# A minibinder for a putative bacterial HTH-type transcriptional regulator

The target is a putative HTH-type transcriptional regulator from bacteria.

Target sequence: MTIGAVCKQLEREFPGLSISKIRYLEDQKLLSPQRTPGGYRIYTPADVERLRTILRLQRDEFLPLRVIRQELEAGVATTASDHAPVRSRSRPAVSLRTPPSLRRVSDALAETGADAQLLRELQEFGIVKGTVRDGEPMLDDSEVEILRAAVRLREFGVGGRNLRLLRTSAEREVALLEQVLGPSLRSRNPERRKQALEQLERLAEALSQLRHLLLVRDLRRFAG

Starting binder: GRRRSRLDRRELERFLERLLDEALDDFASNGDDDDDDDDDDGLYRVAKAMLEIFSLYSGDDDDAERFAFRLLDRFDARRAAR

Folding the sequences together gives this model.
Amino acid sequence: MTIGAVCKQLEREFPGLSISKIRYLEDQKLLSPQRTPGGYRIYTPADVERLRTILRLQRDEFLPLRVIRQELEAGVATTASDHAPVRSRSRPAVSLRTPPSLRRVSDALAETGADAQLLRELQEFGIVKGTVRDGEPMLDDSEVEILRAAVRLREFGVGGRNLRLLRTSAEREVALLEQVLGPSLRSRNPERRKQALEQLERLAEALSQLRHLLLVRDLRRFAG
Amino acid sequence: GRRRSRLDRRELERFLERLLDEALDDFASNGDDDDDDDDDDGLYRVAKAMLEIFSLYSGDDDDAERFAFRLLDRFDARRAAR
């Protein structure tokens, strides 16, 4: 059954159920439906009964999801999510846990098509910082991708001065991340620091997606 | 600094709800081609990002869950009103 068919089948028993809420339960690891080759979720009869059990425990027992998860784990989880093929996302993400790869500035300019003047402009307005390793100027992977994007934007007359507003916005986002995760990242407990770093990567990815969607929104207003 | 500019919990909730409303208005204006079943669905991914932000800020699983269902009610109501 598709997620929409499941929602229709259960909505009479559970008013207020929606596709978005079913997806939220999956994100919380309470559901693990299989995927078609086309990427759509397929709910087996066992998946539907698991969902029905979750919803009844919420409604009838007033249990929070954390307790429901414990009940389902004790009651024998029958999902095969570890064995099901998962459609991978095609969009790359920058990992904060992996040490950055450094490239020579000369190689980065050749690879991206940027000239030295563009790079100096981006450095002047704080868009790219760079570093020095063994006396040689270097850029990390994220800075190379920034440079690549700046080359494309330069074709439209967008330069480092115009981009400094994006730097200011990014600085505010980092401040939010520090408010949320700063104490955990400074914990003396190595396990908490490791978990905080993983959470930092998830949070940074979420902010990136939000920023992208807000950009698309504003471009549509401008173009419309 | 974080010592001088700490977001109030209610301010964060209102800010995220406002951003969600704005995002949904923009996507609704450009059609209904988003597939709710697709992990790359831009509308749900916006909501999910906001839920993750609030969950990490709150640090309280029960509060995060309560906000999540409230935000998703808002998401569903805004999509249905189109």

Every structure and outcome here is computed, so effects on binding are informed guesses rather than measurements.

## The second and third helices

What happens with methionine in place of Tyr44 and isoleucine in place of Glu52, both in the binder's second helix? The design ranks far below the starting binder, our baseline, and has no reliably predicted pose. Tyr44 rests against the target's Ser20 and Arg23 and hydrogen-bonds to Asp27 and the backbone of Tyr24, whereas Glu52 only grazes the target. Losing the tyrosine's ring and hydroxyl is the likelier cause, though this pair cannot prove it.

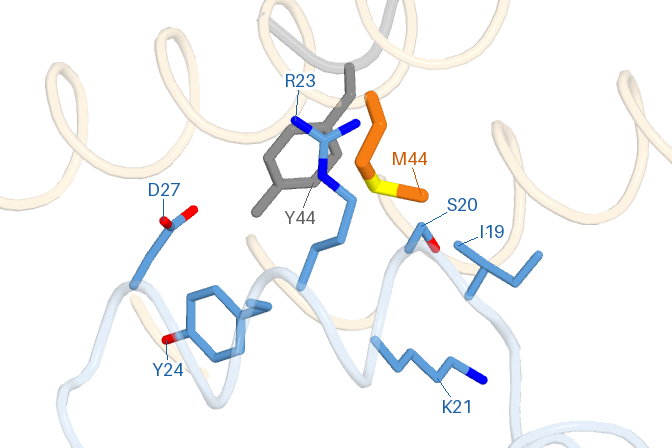
Methionine in place of Tyr44, overlaid on the earlier pose near the target's Ser20, Arg23, Tyr24 and Asp27, with the old side chain gray, the new orange and target residues blue. Only one of the repeated predictions is pictured each time, with dashes for its possible hydrogen bonds; some don't hold up in repeat predictions, and the text doesn't count them.

How about glutamate in place of Asp61, in the third helix? It comes out ahead in the prediction and becomes the baseline. The aspartate has no stable contact, but glutamate lies against the target's Arg66 and forms a salt bridge with Arg69. Its extra methylene plausibly brings the negative charge within reach of these arginines, although the binder's Asn30 loses contact with the target's Arg220.

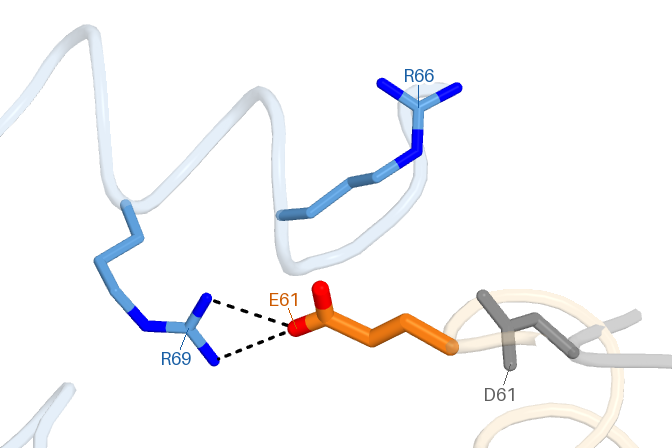
Glutamate in place of Asp61, with the target's Arg66 and Arg69.

And asparagine in place of Tyr44? The calculation strongly disfavors it and cannot place the binder with confidence, so the baseline stands. This time the mutation is alone. Asparagine can hydrogen-bond, but it is short, and methionine is long but lacks a hydroxyl. The site seems to need tyrosine's combination of reach, flat surface and polar tip.

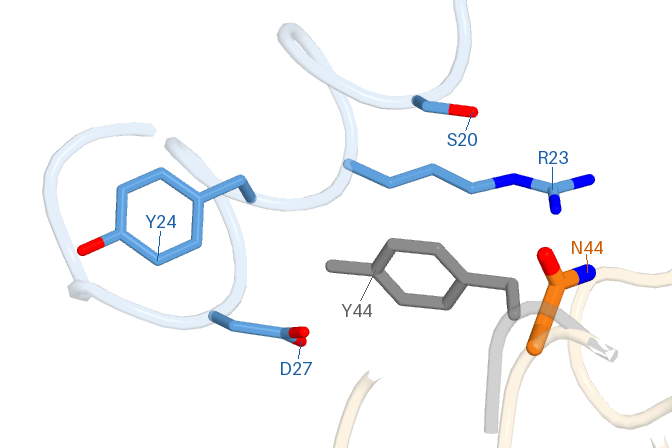
Asparagine in place of Tyr44, with the target's Ser20, Arg23, Tyr24 and Asp27.

## The acidic loop and the amino terminus

What does glutamate in place of Asp40 do in the binder's acidic loop? It scores level with the baseline and is not kept. The pose moves, but either acid merely brushes the target's Arg23, so the added length finds no firm partner.

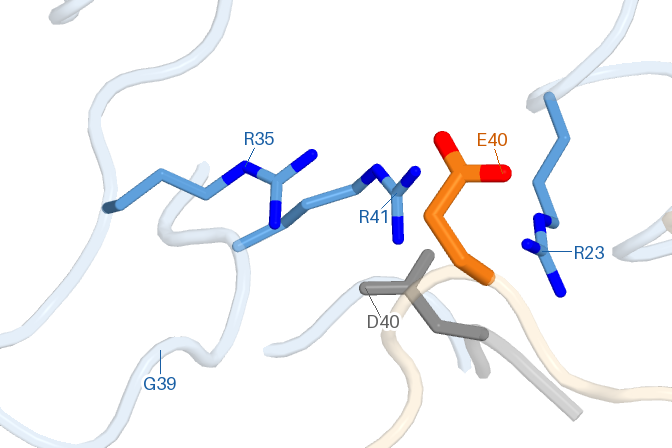
Glutamate in place of Asp40, with the target's Arg23, Arg35 and Arg41.

Does isoleucine in place of Arg6, near the amino terminus, make a difference? The ranking hardly moves, and the baseline stays. Arginine's contact with the target's Gln179 disappears. As the binder shifts, its Asp26 also loses salt bridges to the target's Arg217 and Arg221, and its Met50 leaves the target's Leu210. These contacts appear dispensable.

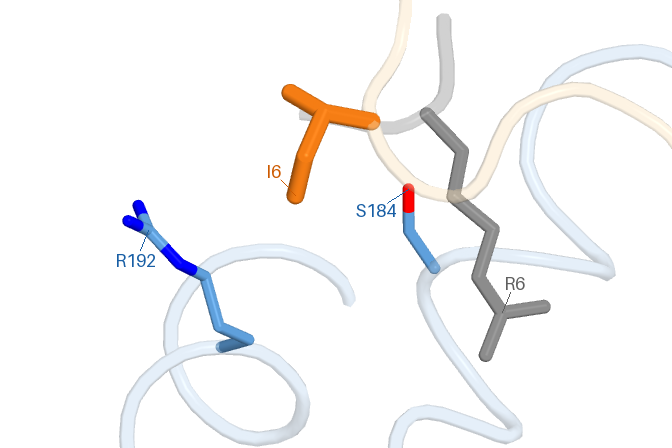
Isoleucine in place of Arg6, with the target's Ser184 and Arg192.

## Nonpolar and polar contacts along the helices

What about isoleucine in place of Met50 with leucine in place of Ile53, in the second helix? The prediction is essentially a tie, and neither is kept. Position 50 still meets the target's Leu210, while position 53 trades firm contact with Leu207 and Leu210 for a glancing one. The binder's Leu12 gains contact with the target's Leu176. This leucine-rich surface seems to tolerate some reshaping of its greasy partners.

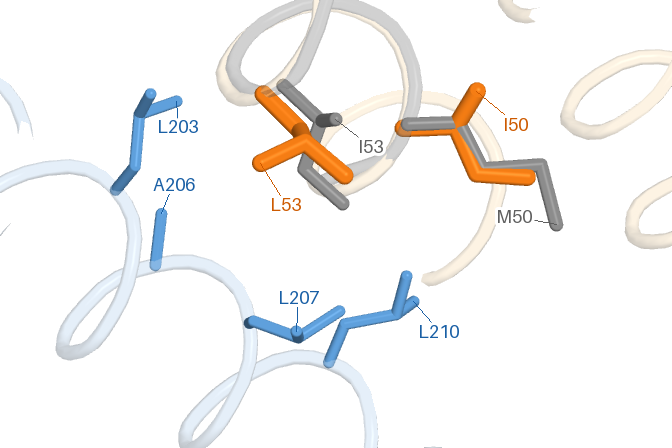
Isoleucine in place of Met50 and leucine in place of Ile53, with the target's Leu203, Leu207 and Leu210.

How does the binder fare with aspartate in place of Arg45 in the second helix and tyrosine in place of Phe69 in the third? It ranks higher, and both mutations join the baseline. Arg45 only skims the target's Leu213, whereas aspartate forms a salt bridge with Arg23. Tyrosine keeps phenylalanine's contacts with the target's Lys21 and Tyr24, gives up Leu65 and adds a hydrogen bond to Gln58.

The pose shifts too: the binder's Asp39 gains backbone hydrogen bonds with the target's Arg41, while its Asp26 loses its salt bridges. Both mutations make chemical sense, but neither can claim the gain alone.

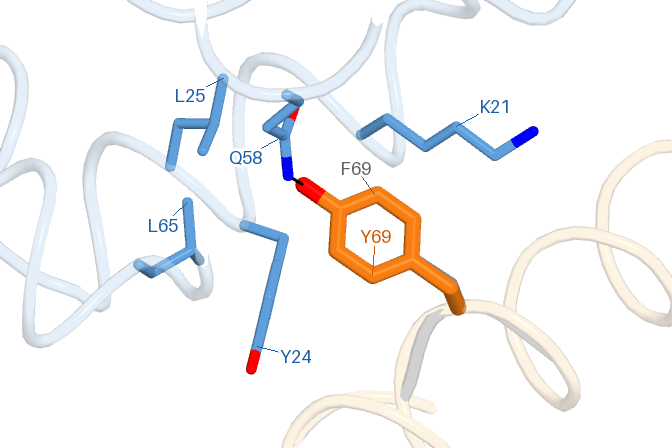
Tyrosine in place of Phe69, with the target's Lys21, Tyr24, Gln58 and Leu65.

What follows from serine in place of Lys48, in the second helix? The design scores about the same, leaving the baseline unchanged. Lysine lies against the target's Asp27 and forms a salt bridge; serine, in a shifted pose, hydrogen-bonds to it. A neutral polar partner apparently suffices.

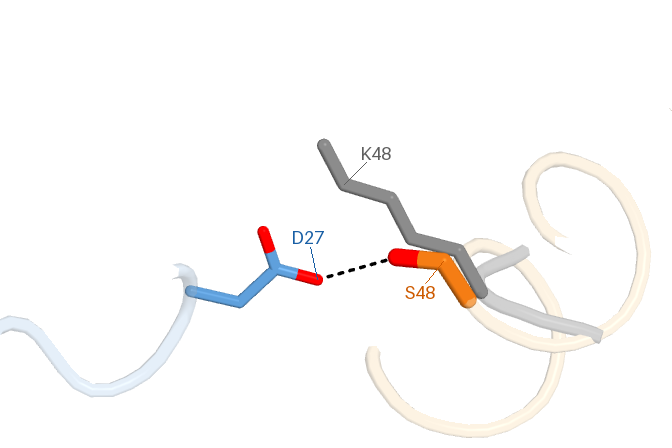
Serine in place of Lys48, with the target's Asp27.

## The loops and their neighboring helices

How does glutamate in place of Asp40 fare on this baseline? Again it is neither favored nor disfavored, and is set aside. A light touch on the target's Arg23 becomes a salt bridge with Arg35, but the binder moves and its Asp41 loses a backbone hydrogen bond to Arg23. The changes may cancel.

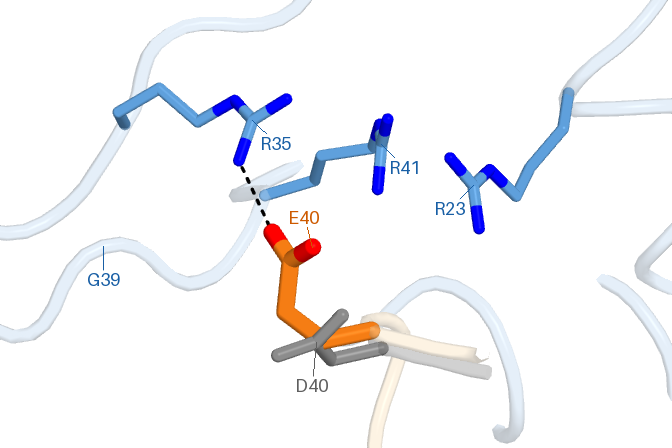
Glutamate in place of Asp40, with the target's Arg23, Arg35 and Arg41.

What of asparagine in place of Asp39 in the loop, with tyrosine in place of Phe75 in the third helix? The pair ranks alongside the baseline and is dropped. Asp39 touches the target's Ile3 and Tyr40 and holds Arg41 through hydrogen bonds and a salt bridge; asparagine keeps none of this. However, the binder's Asp38 now pairs with Arg41, suggesting that neighboring acids can substitute. Either ring at position 75 rests on the target's Ser20.

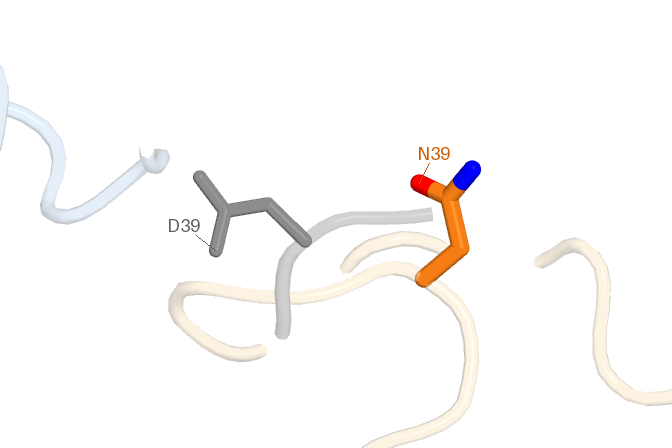
Asparagine in place of Asp39.

Does asparagine in place of Ser5, in the amino-terminal loop, matter? The calculation shows no real preference, so serine stays. It has no steady partner, and asparagine only grazes the target's Gln179. In the shifted pose, the binder's Asp26 regains the target's Arg217 but also nears the like-charged Asp218.

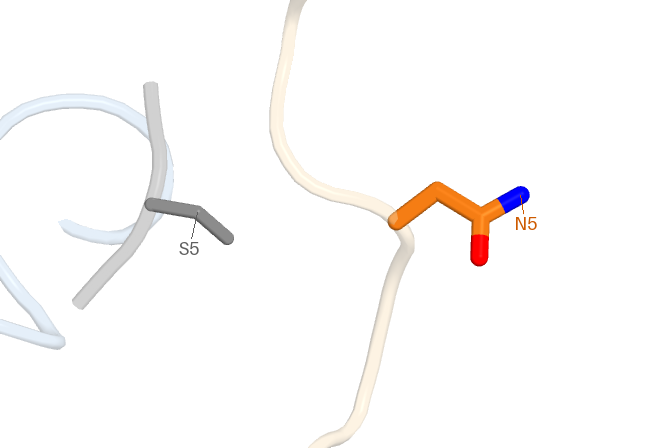
Asparagine in place of Ser5.

And tyrosine in place of Arg6, with glutamine in place of Asp34 in the acidic loop? The result is another draw, and neither carries forward. On this baseline both original residues lack stable contacts. Tyrosine just reaches the target's Gln179 and glutamine finds nothing, so there is little to gain.

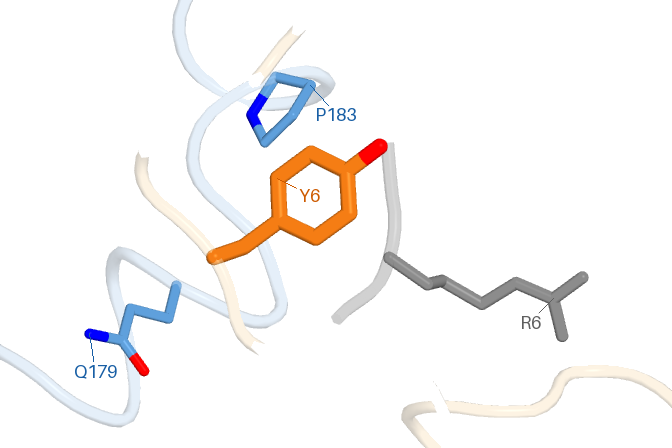
Tyrosine in place of Arg6, with the target's Gln179 and Pro183.

What happens with isoleucine in place of Leu19 in the first helix and alanine in place of Gly31 in the loop? The design scores much like the baseline, which remains. Leu19 touches the target's Leu214 in the starting binder, but now neither position has a steady contact, before or after mutation.

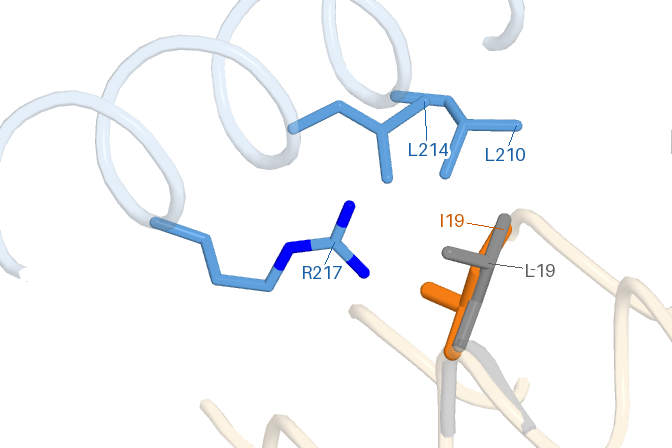
Isoleucine in place of Leu19, with the target's Leu210, Leu214 and Arg217.

How about alanine in place of Arg6? It ranks about equally and is not adopted. Neither side chain holds the target. With isoleucine and tyrosine also tolerated, position 6 seems to contribute little.

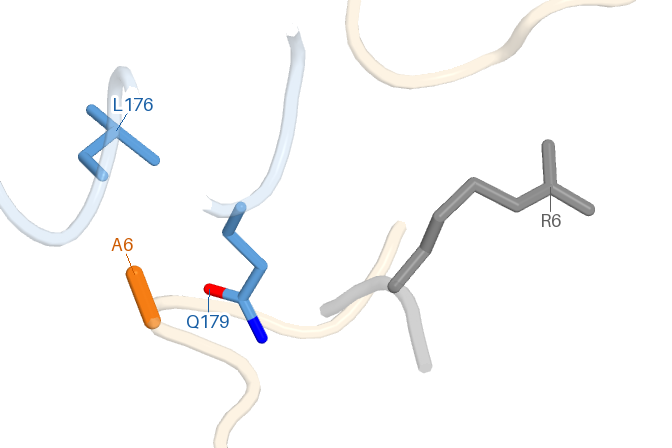
Alanine in place of Arg6, with the target's Leu176 and Gln179.

## The helical surfaces and the connecting loop

What comes of leucine in place of Phe27 in the first helix and glutamate in place of Leu72 in the third? The design falls far behind in the prediction, with no dependable pose, and is discarded. Phe27 has no steady target contact here, whereas Leu72 nestles against the target's Ser20, Lys21 and Tyr24. Burying a charge there is probably costly, even beside a lysine, though losing Phe27 could also disturb the binder's fold.

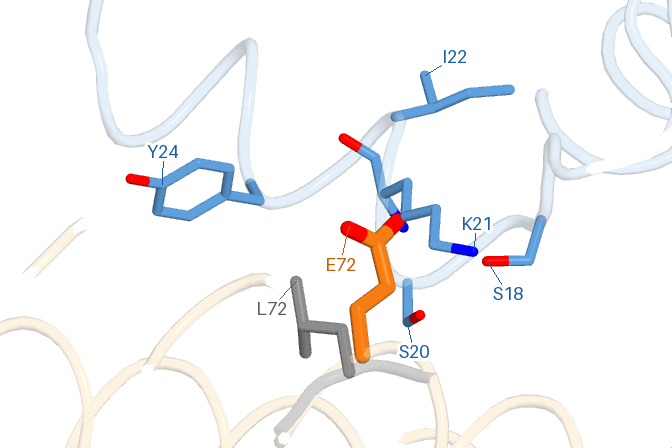
Glutamate in place of Leu72, overlaid on the earlier pose near the target's Ser20, Lys21 and Tyr24.

What about valine in place of Arg9 and proline in place of Glu11, early in the first helix? They leave the ranking about where it is and are not retained. Neither original residue holds the target, and of the new pair only proline brushes it, at Gln179. Proline often disrupts helices, but may be tolerated this near a helix's start.

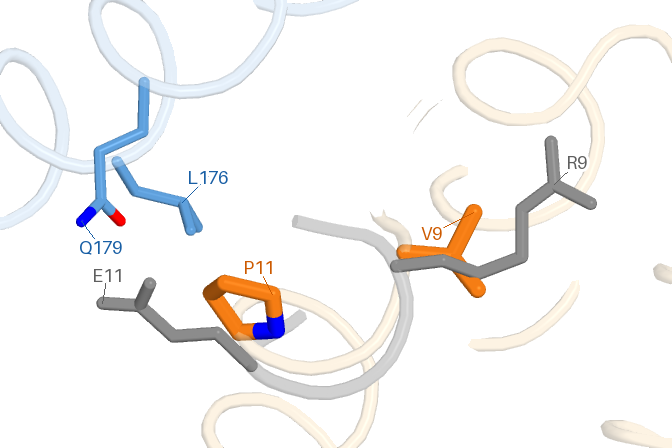
Valine in place of Arg9 and proline in place of Glu11, with the target's Leu176 and Gln179.

And glycine in place of Asp34 in the loop, with arginine in place of Leu43 in the second helix? This design scores on a par with the baseline, which stays. The pose shifts, but neither position steadily contacts the target before or after, which may explain why such different chemistry matters so little.

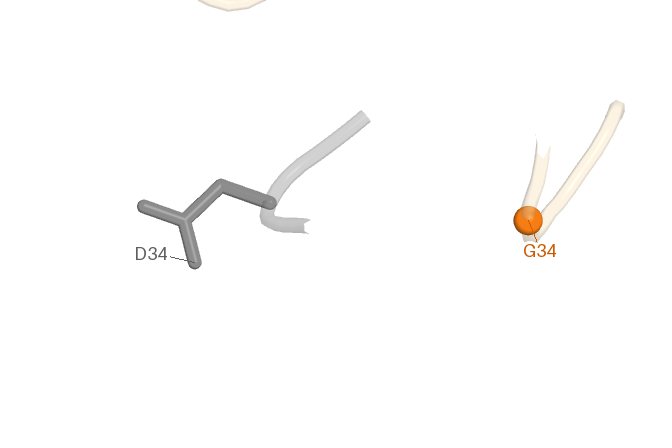
Glycine in place of Asp34.

## The interface as a whole

The best design carries glutamate in place of Asp61, aspartate in place of Arg45 and tyrosine in place of Phe69. It ranks above the starting binder, with a confidently predicted interface.

Final binder: GRRRSRLDRRELERFLERLLDEALDDFASNGDDDDDDDDDDGLYDVAKAMLEIFSLYSGDEDDAERFAYRLLDRFDARRAAR

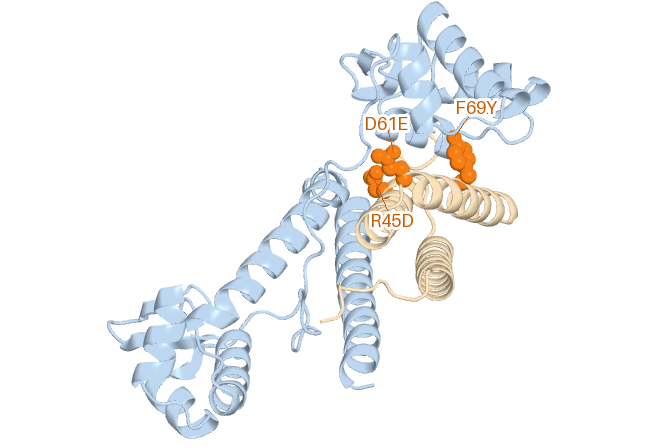
The final complex, with the target pale blue, the binder pale orange and the changed side chains as orange spheres.

The predictions favor a binder centered on the target's helix from Ser20 to Asp27. Binder position 44 wants tyrosine, for both packing and hydrogen bonds. The binder's Leu51, Ala68, Tyr69 and Leu72 cover the target's Tyr24 with nonpolar surface, and Tyr69 adds a hydrogen bond to Gln58. Position 48 can offer the target's Asp27 either lysine or serine, while the binder's Ile53 meets the target's Leu203 and Leu207.

Around this center, the predictions favor acids facing the target's positive charges: Asp45 at Arg23, Asp39 or a neighbor at Arg41, Asp62 at Arg66, and Asp73 and Asp76 at Lys21. Glutamate is favored over aspartate at position 61, although its contacts are no longer steady in the final pose. The mutations tried near the amino terminus offer little. The predictions warn against giving up Tyr44 and, less certainly, against putting a charge in place of Leu72.